The target is a winged helix DNA-binding domain-containing protein from Chloroflexota. Its binding site spans a helical surface, the neighbouring strands and the loops beside them, mixing nonpolar patches with several positively charged side chains.

Target sequence: MNEDWRTLTDVDKLIHEPSRLMILTILVSVEKADFVYLQRETGLTRGNLSVHLTKLSEAGYIDIQKTFNGKVPQTICQITDTGKQAFLRYREYLKSVVEKISTSG

The starting design is a 92-residue minibinder: ESYMAEALKAVINMLKYLKENVKDEEAKSILTQWIEYFDYDEDDDMDFVLEFITKEELIAAFEYIIELTKDNPDFDDLKKQAKKLKKILENQ

Predicted structure:
């Protein structure tokens, strides 16, 4: 019980960032989305979205595929099984934090 | 300034100019899709903007511009510029 505070340092710091949490939450829901859709839904600038997608891709949480939709290029982002499992673990982290708040009162 | 950054700025300007000046609604729709794919905010860091844009994608955009303008002498200067920039990218 008294050592439960140490679990607060066990957060996935890649997911525990507002922009990346927002991106992964969207991709869990829709499975895959293109760059333009993500930019519109997140409100991030192109550069900021690119930085976060690169970090997620380097960790293996998303796959990025370049293709063409007719004549126009399309960058498709898709959550991986590794990303889904990391998001599930992050969700368990959030539940533990909420439980600590509830029992600390 | 990198050749990629110069090419990106140029192709966006050409696409926007064409969107305002072509009459074909299907062409306007395709031009809008290209602009949405490439455009960026003025205060954005260009290194990060270019991270998800490939040389091949820029070449494809210039090829589309060349094809769209091939039969309209009003766009001859723009077509010539697109051919020049495409060749520069191909030689990188």

The structures described here are predictions, and every change in binding is a computer's assessment of them, not a measurement.

On the target, the helical part of the site includes F35, R46, G47, S50, V51 and L53, while the strands contribute I64, K66, F68 and V72 through T75. T45 and K71 lie in loops. The binder meets this surface with helices 2, 3 and 4 and their connecting loops. Each round mutates the binder and compares it with the reference, the best design so far.

## Round 1

F48Q and E51S, both in helix 3, are expected to leave affinity about the same. Glutamine lies against the target's G47 and V51 as phenylalanine did, though a backbone hydrogen bond to target S50 disappears. The short serine gives up glutamate's hydrogen bond to target T54. These bonds appear dispensable, and the starting design remains the reference.

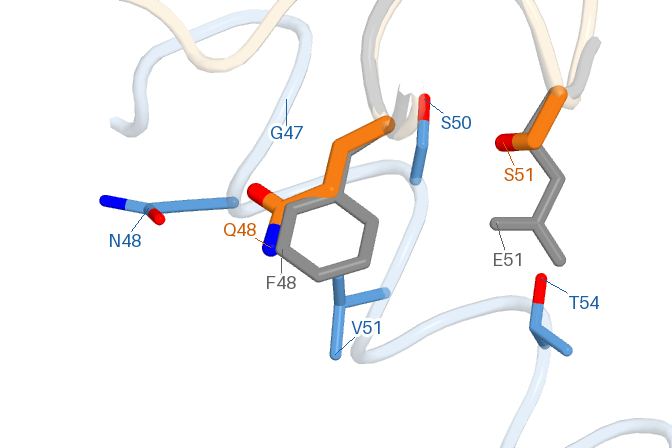
F48Q and E51S beside target G47, S50, V51 and T54, with old side chains gray, new ones orange and target residues blue. Throughout, dashed lines are the polar contacts of just the one model drawn; the text goes by what most predictions agree on, which may be fewer bonds.

## Round 2

The loop mutations D24N and D41E bring no appreciable change in predicted affinity. Position 24 makes no lasting contact in either form, and the longer acid at 41 still rests on target T45. The binder's D39 and V49 pick up contacts with target R46, without evident benefit. Neither mutation is kept.

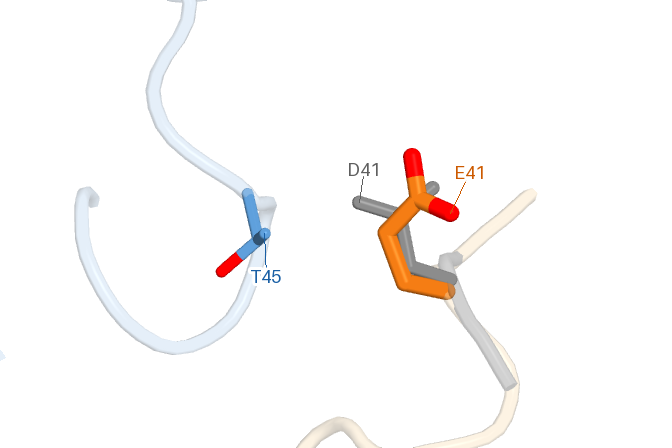
D41E next to target T45.

## Round 3

Y37R in helix 2, together with D41R, is expected to reduce affinity sharply. The binder's Y37 lies against target P73 and Q74 and hydrogen-bonds to K66 and T75. Arginine keeps a backbone bond to target R46 but trades those interactions for others, including a salt bridge to target D34. Binder R41 still touches target T45. Losing the ring and adding positive charge near a basic surface could both be costly, and the pair is rejected.

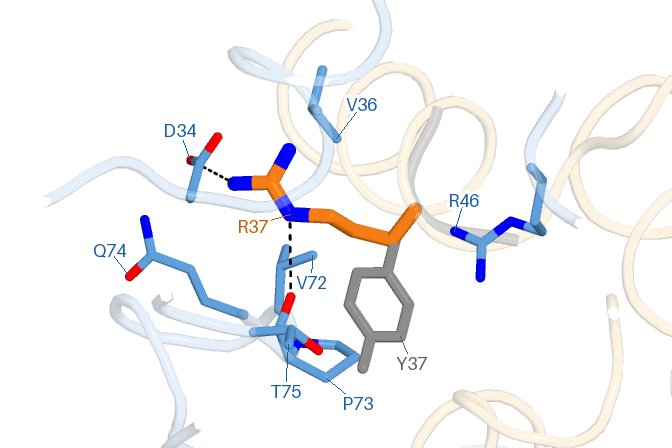
Y37R among target D34, R46, P73 and T75.

## Round 4

With E36D in helix 2 and Y40R in the following loop, a large drop in affinity is expected. The aspartate gains a salt bridge to the target's R40. However, the binder's Y40 had rested against target R46, which its replacement only grazes, and binder I53 loses contact there too. Swapping an aromatic neighbour of R46 for a like charge is a plausible cause. The reference stands.

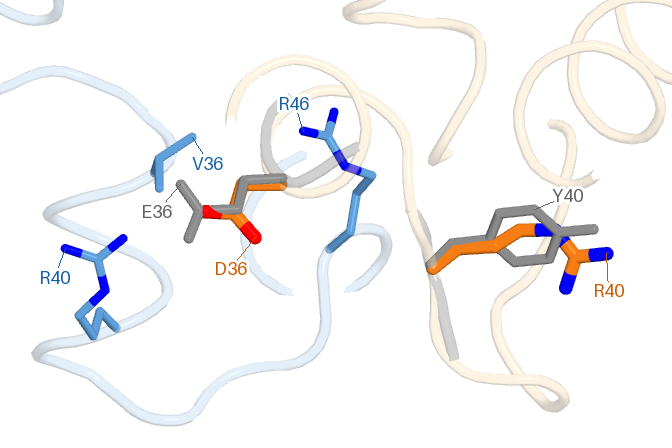
E36D and Y40R near target V36, R40 and R46.

## Round 5

W34F in helix 2 and the loop mutation D44E are expected to enhance affinity. The smaller ring still covers target K71, V72 and P73. Glutamate preserves aspartate's hydrogen bonds to target T45 and the backbone of R46 and G47, and its longer chain now also rests against T45. Binder F38 gains contact with target P73, while binder D41 and T54 lose contacts. A closer fit may explain the gain, though neither mutation can be credited alone. This variant becomes the reference.

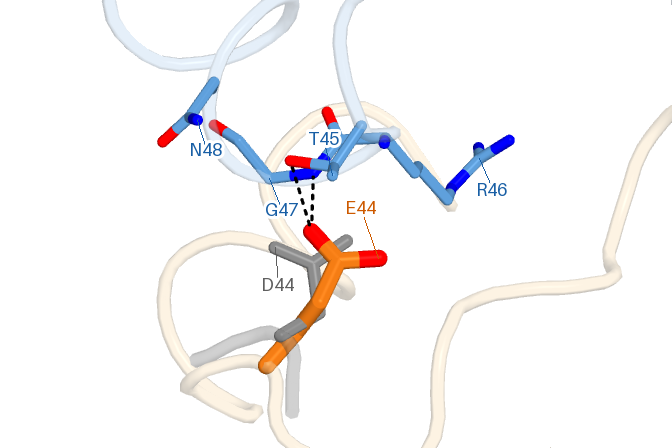
D44E alongside target T45, R46 and G47.

## Round 6

Combining E51L in helix 3 with F52L just beyond it is expected to enhance affinity. Where glutamate touched only target S50, leucine also reaches target V51, giving that nonpolar side chain a nonpolar partner. Binder L52 retains the hydrophobic patch of target F35, L53 and I64, keeps the backbone hydrogen bond to K66, and adds contact with S50. Better nonpolar packing is a reasonable inference for the pair, and both leucines join the reference.

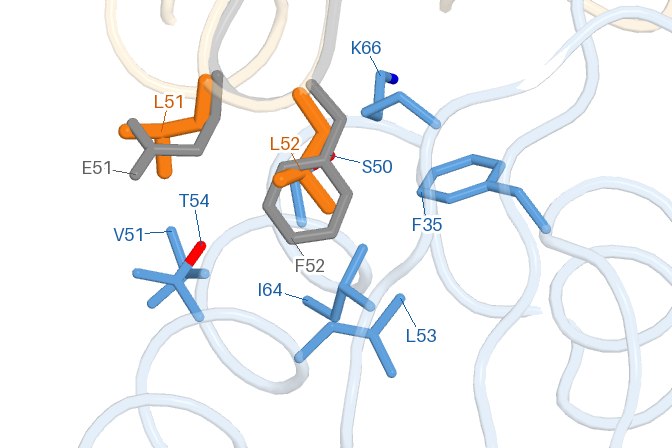
E51L and F52L against target F35, S50, V51, L53 and I64.

## Round 7

Y37F, paired with E57K in helix 4, is expected to reduce affinity greatly. The complex cannot be modelled reliably, so the new contacts are unknown. Phenylalanine lacks the hydroxyl that lets tyrosine bond to target K66 and T75, and lysine puts a positive charge where binder E57 formed a salt bridge with K66. Either could be responsible, and both are discarded.

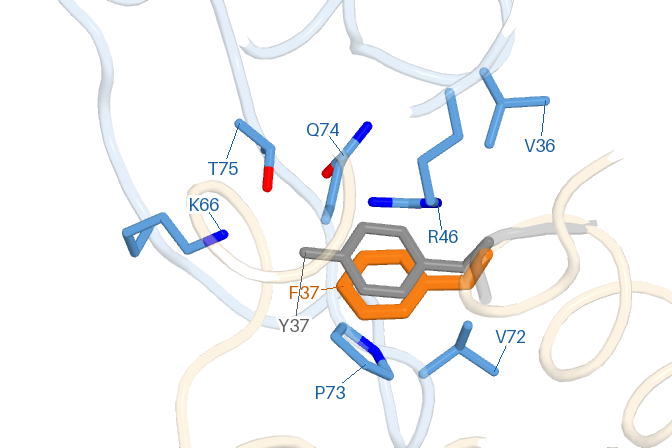
Y37F laid onto the reference pose, near target K66, P73 and T75.

## Round 8

For Y37R with E56A in helix 4, the expectation is reduced affinity. Position 56 only brushes target F68 before and after. Arginine at 37 still touches target P73 but loses the hydrogen bonds to K66 and T75, and binder F38 slips off P73. The contacts point to the tyrosine's removal as the likelier cause. The reference is unchanged.

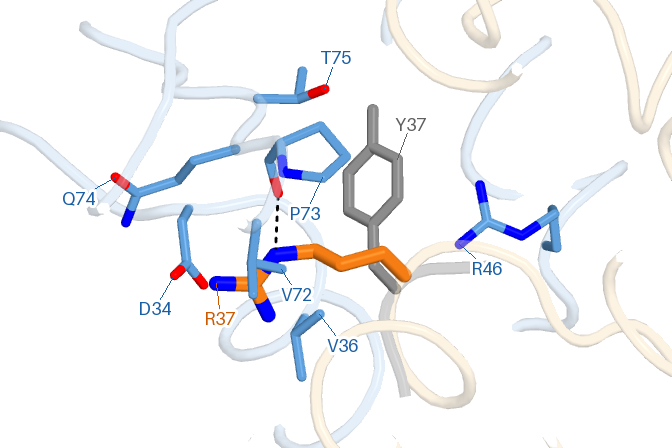
Y37R beside target R46, P73, Q74 and T75.

## Round 9

Q33R in helix 2 and F48Y should leave predicted affinity roughly level. Arginine maintains contact with target V72 and adds a hydrogen bond to the backbone of target N69. Tyrosine covers target G47 and V51 just as phenylalanine does, while binder D39 loses its backbone bond to target R46. With no net gain, neither mutation is adopted.

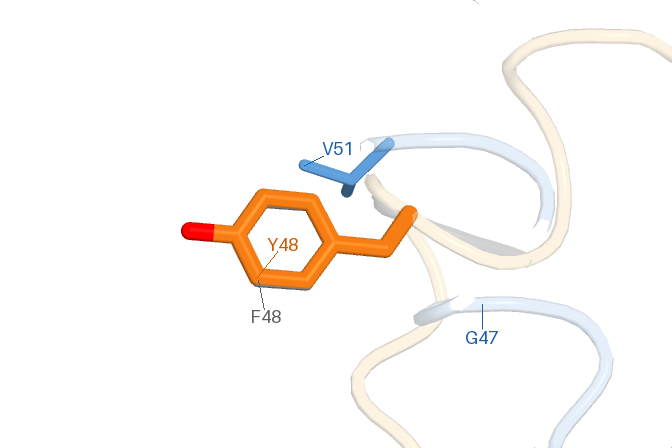
F48Y over target G47 and V51.

## Round 10

After E36A and the helix 4 mutation E67R, expected affinity is essentially unchanged. Position 36 stays at the fringe of the interface. Binder E67 had formed a salt bridge with target K71, and arginine puts a like charge there instead. That this is tolerated suggests a peripheral pairing, perhaps screened by water. The reference is retained.

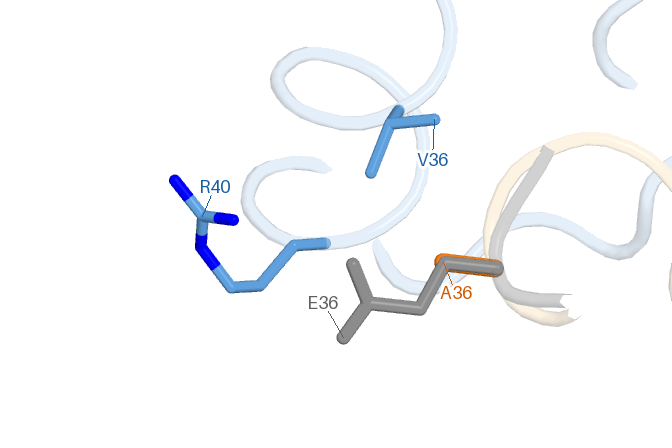
E36A near target V36 and R40.

## Round 11

Y37R and L51A together are expected to reduce affinity. Here arginine hydrogen-bonds to target T75, but it sits close to the positive charges of R46 and K66 and no longer lies against P73 or Q74. Alanine is too short to keep the binder's contact with target V51. Repulsion and lost packing probably both contribute, and the variant is set aside.

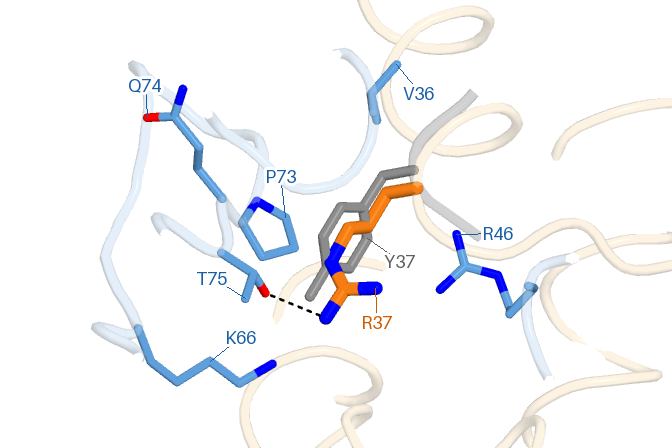
Y37R among target R46, K66, P73 and T75.

## Round 12

I30T in helix 2, combined with E67D, is expected to have little effect on affinity. Both isoleucine and threonine merely skim target V72. The shorter acid at 67 loses the salt bridge to target K71, further evidence that this pairing contributes little. Neither change is carried forward.

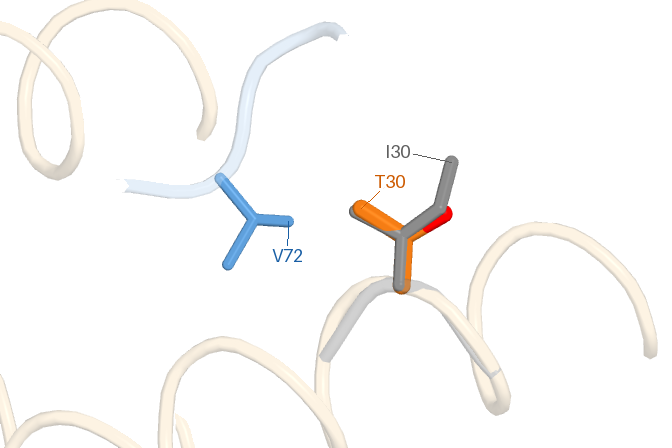
I30T next to target V72.

## Round 13

Making A60S and Y64F in helix 4 holds predicted affinity about steady. Serine stays against target F68 and adds a hydrogen bond to the backbone of target K71. Position 64 loses its contact with K71, while binder E63 gains a salt bridge to it. These gains and losses may cancel, and the reference stays.

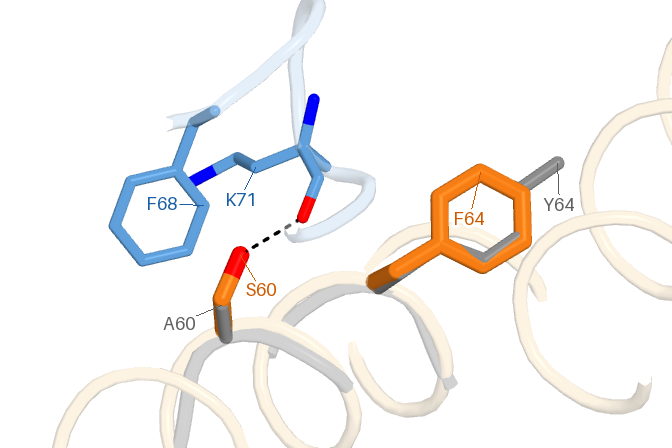
A60S and Y64F beside target F68 and K71.

## Round 14

I53W, in the loop before helix 4, and A60E are expected to reduce affinity substantially. Tryptophan still touches target R46, and glutamate still touches target F68, but binder L52 loses contact with target I64. Both new side chains are larger and may displace the binder from the hydrophobic patch, although the contacts do not fully explain so large a loss. The pair is dropped.

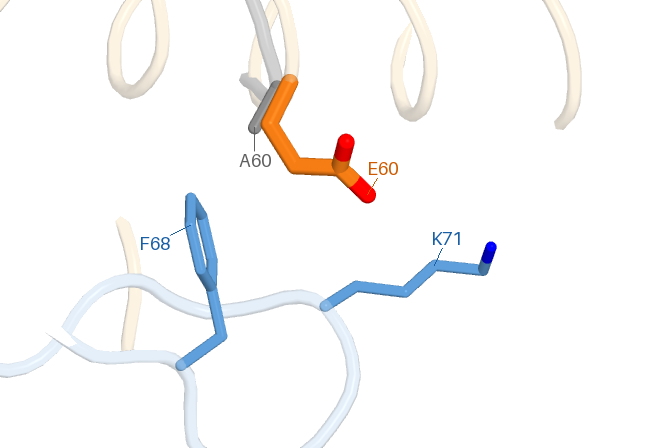
A60E near target F68 and K71.

## Round 15

When Y37D is combined with Y40S, a steep fall in affinity is expected. No trustworthy binding arrangement emerges. These short polar side chains remove the rings that lay against target P73, Q74 and R46. Aspartate might seem suited to a basic site, but charge apparently cannot make up for the lost shape in this pair. The reference keeps its tyrosines.

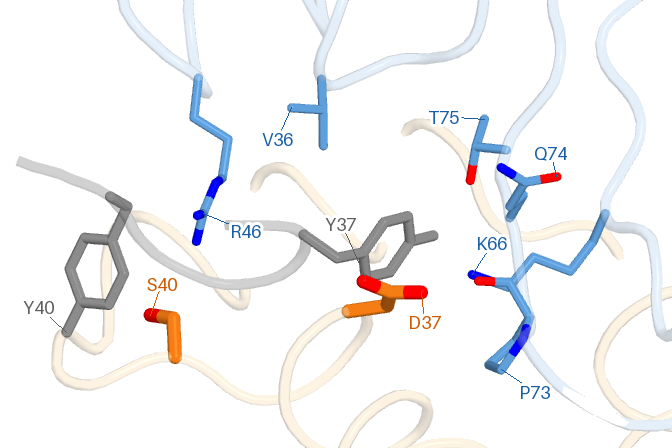
Y37D and Y40S near target R46, K66, P73 and T75.

## Round 16

Q33E and E56S are expected to be about neutral for affinity. Glutamate touches target V72 as glutamine did, and position 56 remains at the very edge of target F68. Position 33 has now accepted either charge, suggesting that its contact depends little on the side chain's tip. The mutations are not kept.

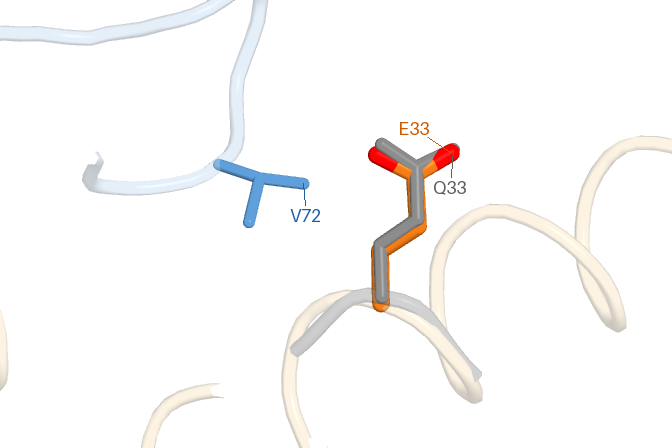
Q33E against target V72.

## Round 17

With F48V and E56M, predicted affinity hardly moves. Valine still reaches target G47 and V51, so this contact does not seem to need a ring. Methionine makes no more of target F68 than glutamate did, and binder D41 regains contact with target T45. The reference carries on unchanged.

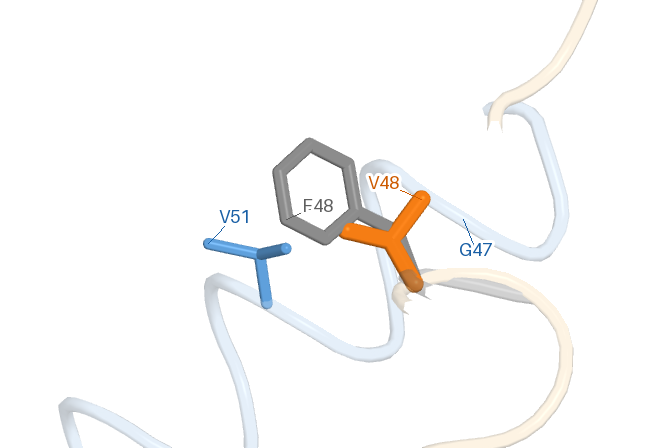
F48V beside target G47 and V51.

## Round 18

D41E and F48D produce no clear shift in expected affinity. The longer acid at 41 settles against target T45, and even a charged aspartate at 48 maintains contact with target G47 and V51. Position 48 may be exposed enough for a charge to stay hydrated. Neither mutation enters the reference.

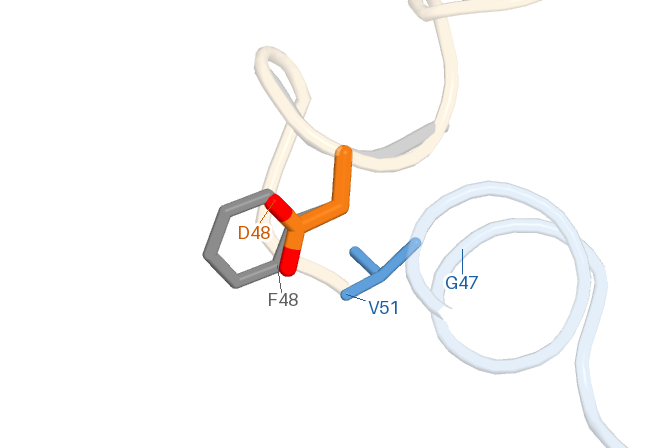
F48D beside target G47 and V51.

## Round 19

F38G in helix 2, along with F48H, is expected to leave affinity much as it was. Histidine keeps the contact with target G47 and V51. Glycine gives up the contact with target P73, and binder Y40 comes away from target R46, so neither interaction seems essential here. The variant does not replace the reference.

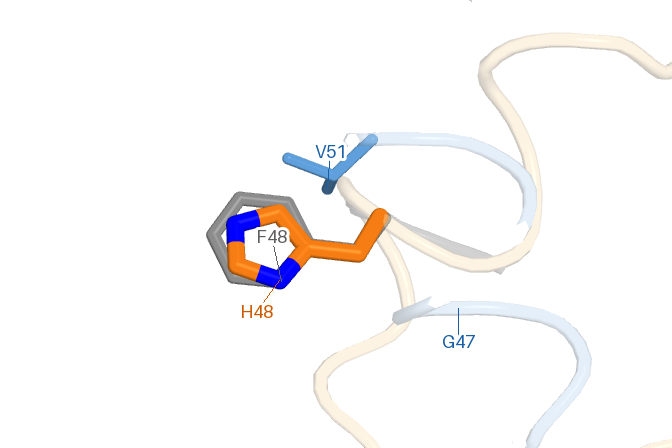
F48H over target G47 and V51.

## What the target wants

The best design is the one from round 6, carrying W34F, D44E, E51L and F52L. Its interface is predicted with confidence, and it is expected to bind far more strongly than the starting design.

Final sequence: ESYMAEALKAVINMLKYLKENVKDEEAKSILTQFIEYFDYDEDEDMDFVLLLITKEELIAAFEYIIELTKDNPDFDDLKKQAKKLKKILENQ

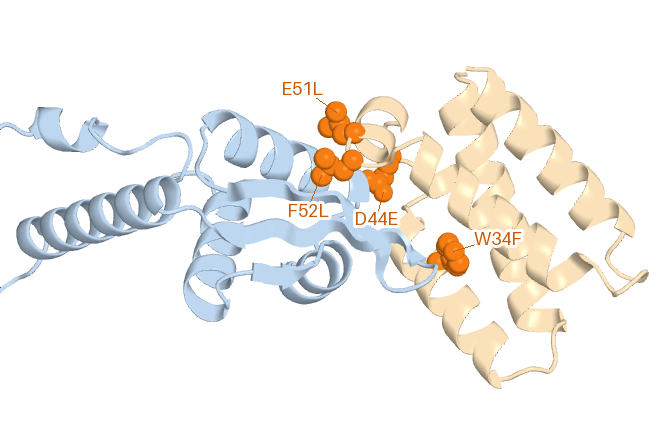
The final complex, with the target pale blue, the binder pale orange and side chains that differ from the start as orange spheres.

The predictions favor tyrosine at binder position 37, where a ring lies against target P73 and Q74 and a hydroxyl can bond to K66 and T75. Every variant that replaces it fares worse, although each carries a second mutation. They also favor leucines at binder 51 and 52, facing target V51 and the F35, L53 and I64 patch, and the pairing of binder F34 over target K71 through P73 with binder E44 at target T45 and G47.

With less certainty, they favor keeping the binder's acidic E57 opposite target K66, its Y40 and I53 beside target R46, and a small residue at 60 against target F68. Binder positions 33, 48, 56 and 67 tolerate varied chemistry. The changes to avoid, judging by the predictions, are positive charges close to target R46 and K66, added bulk at binder 53 and 60 together, and trading a well-seated aromatic ring for a new salt bridge.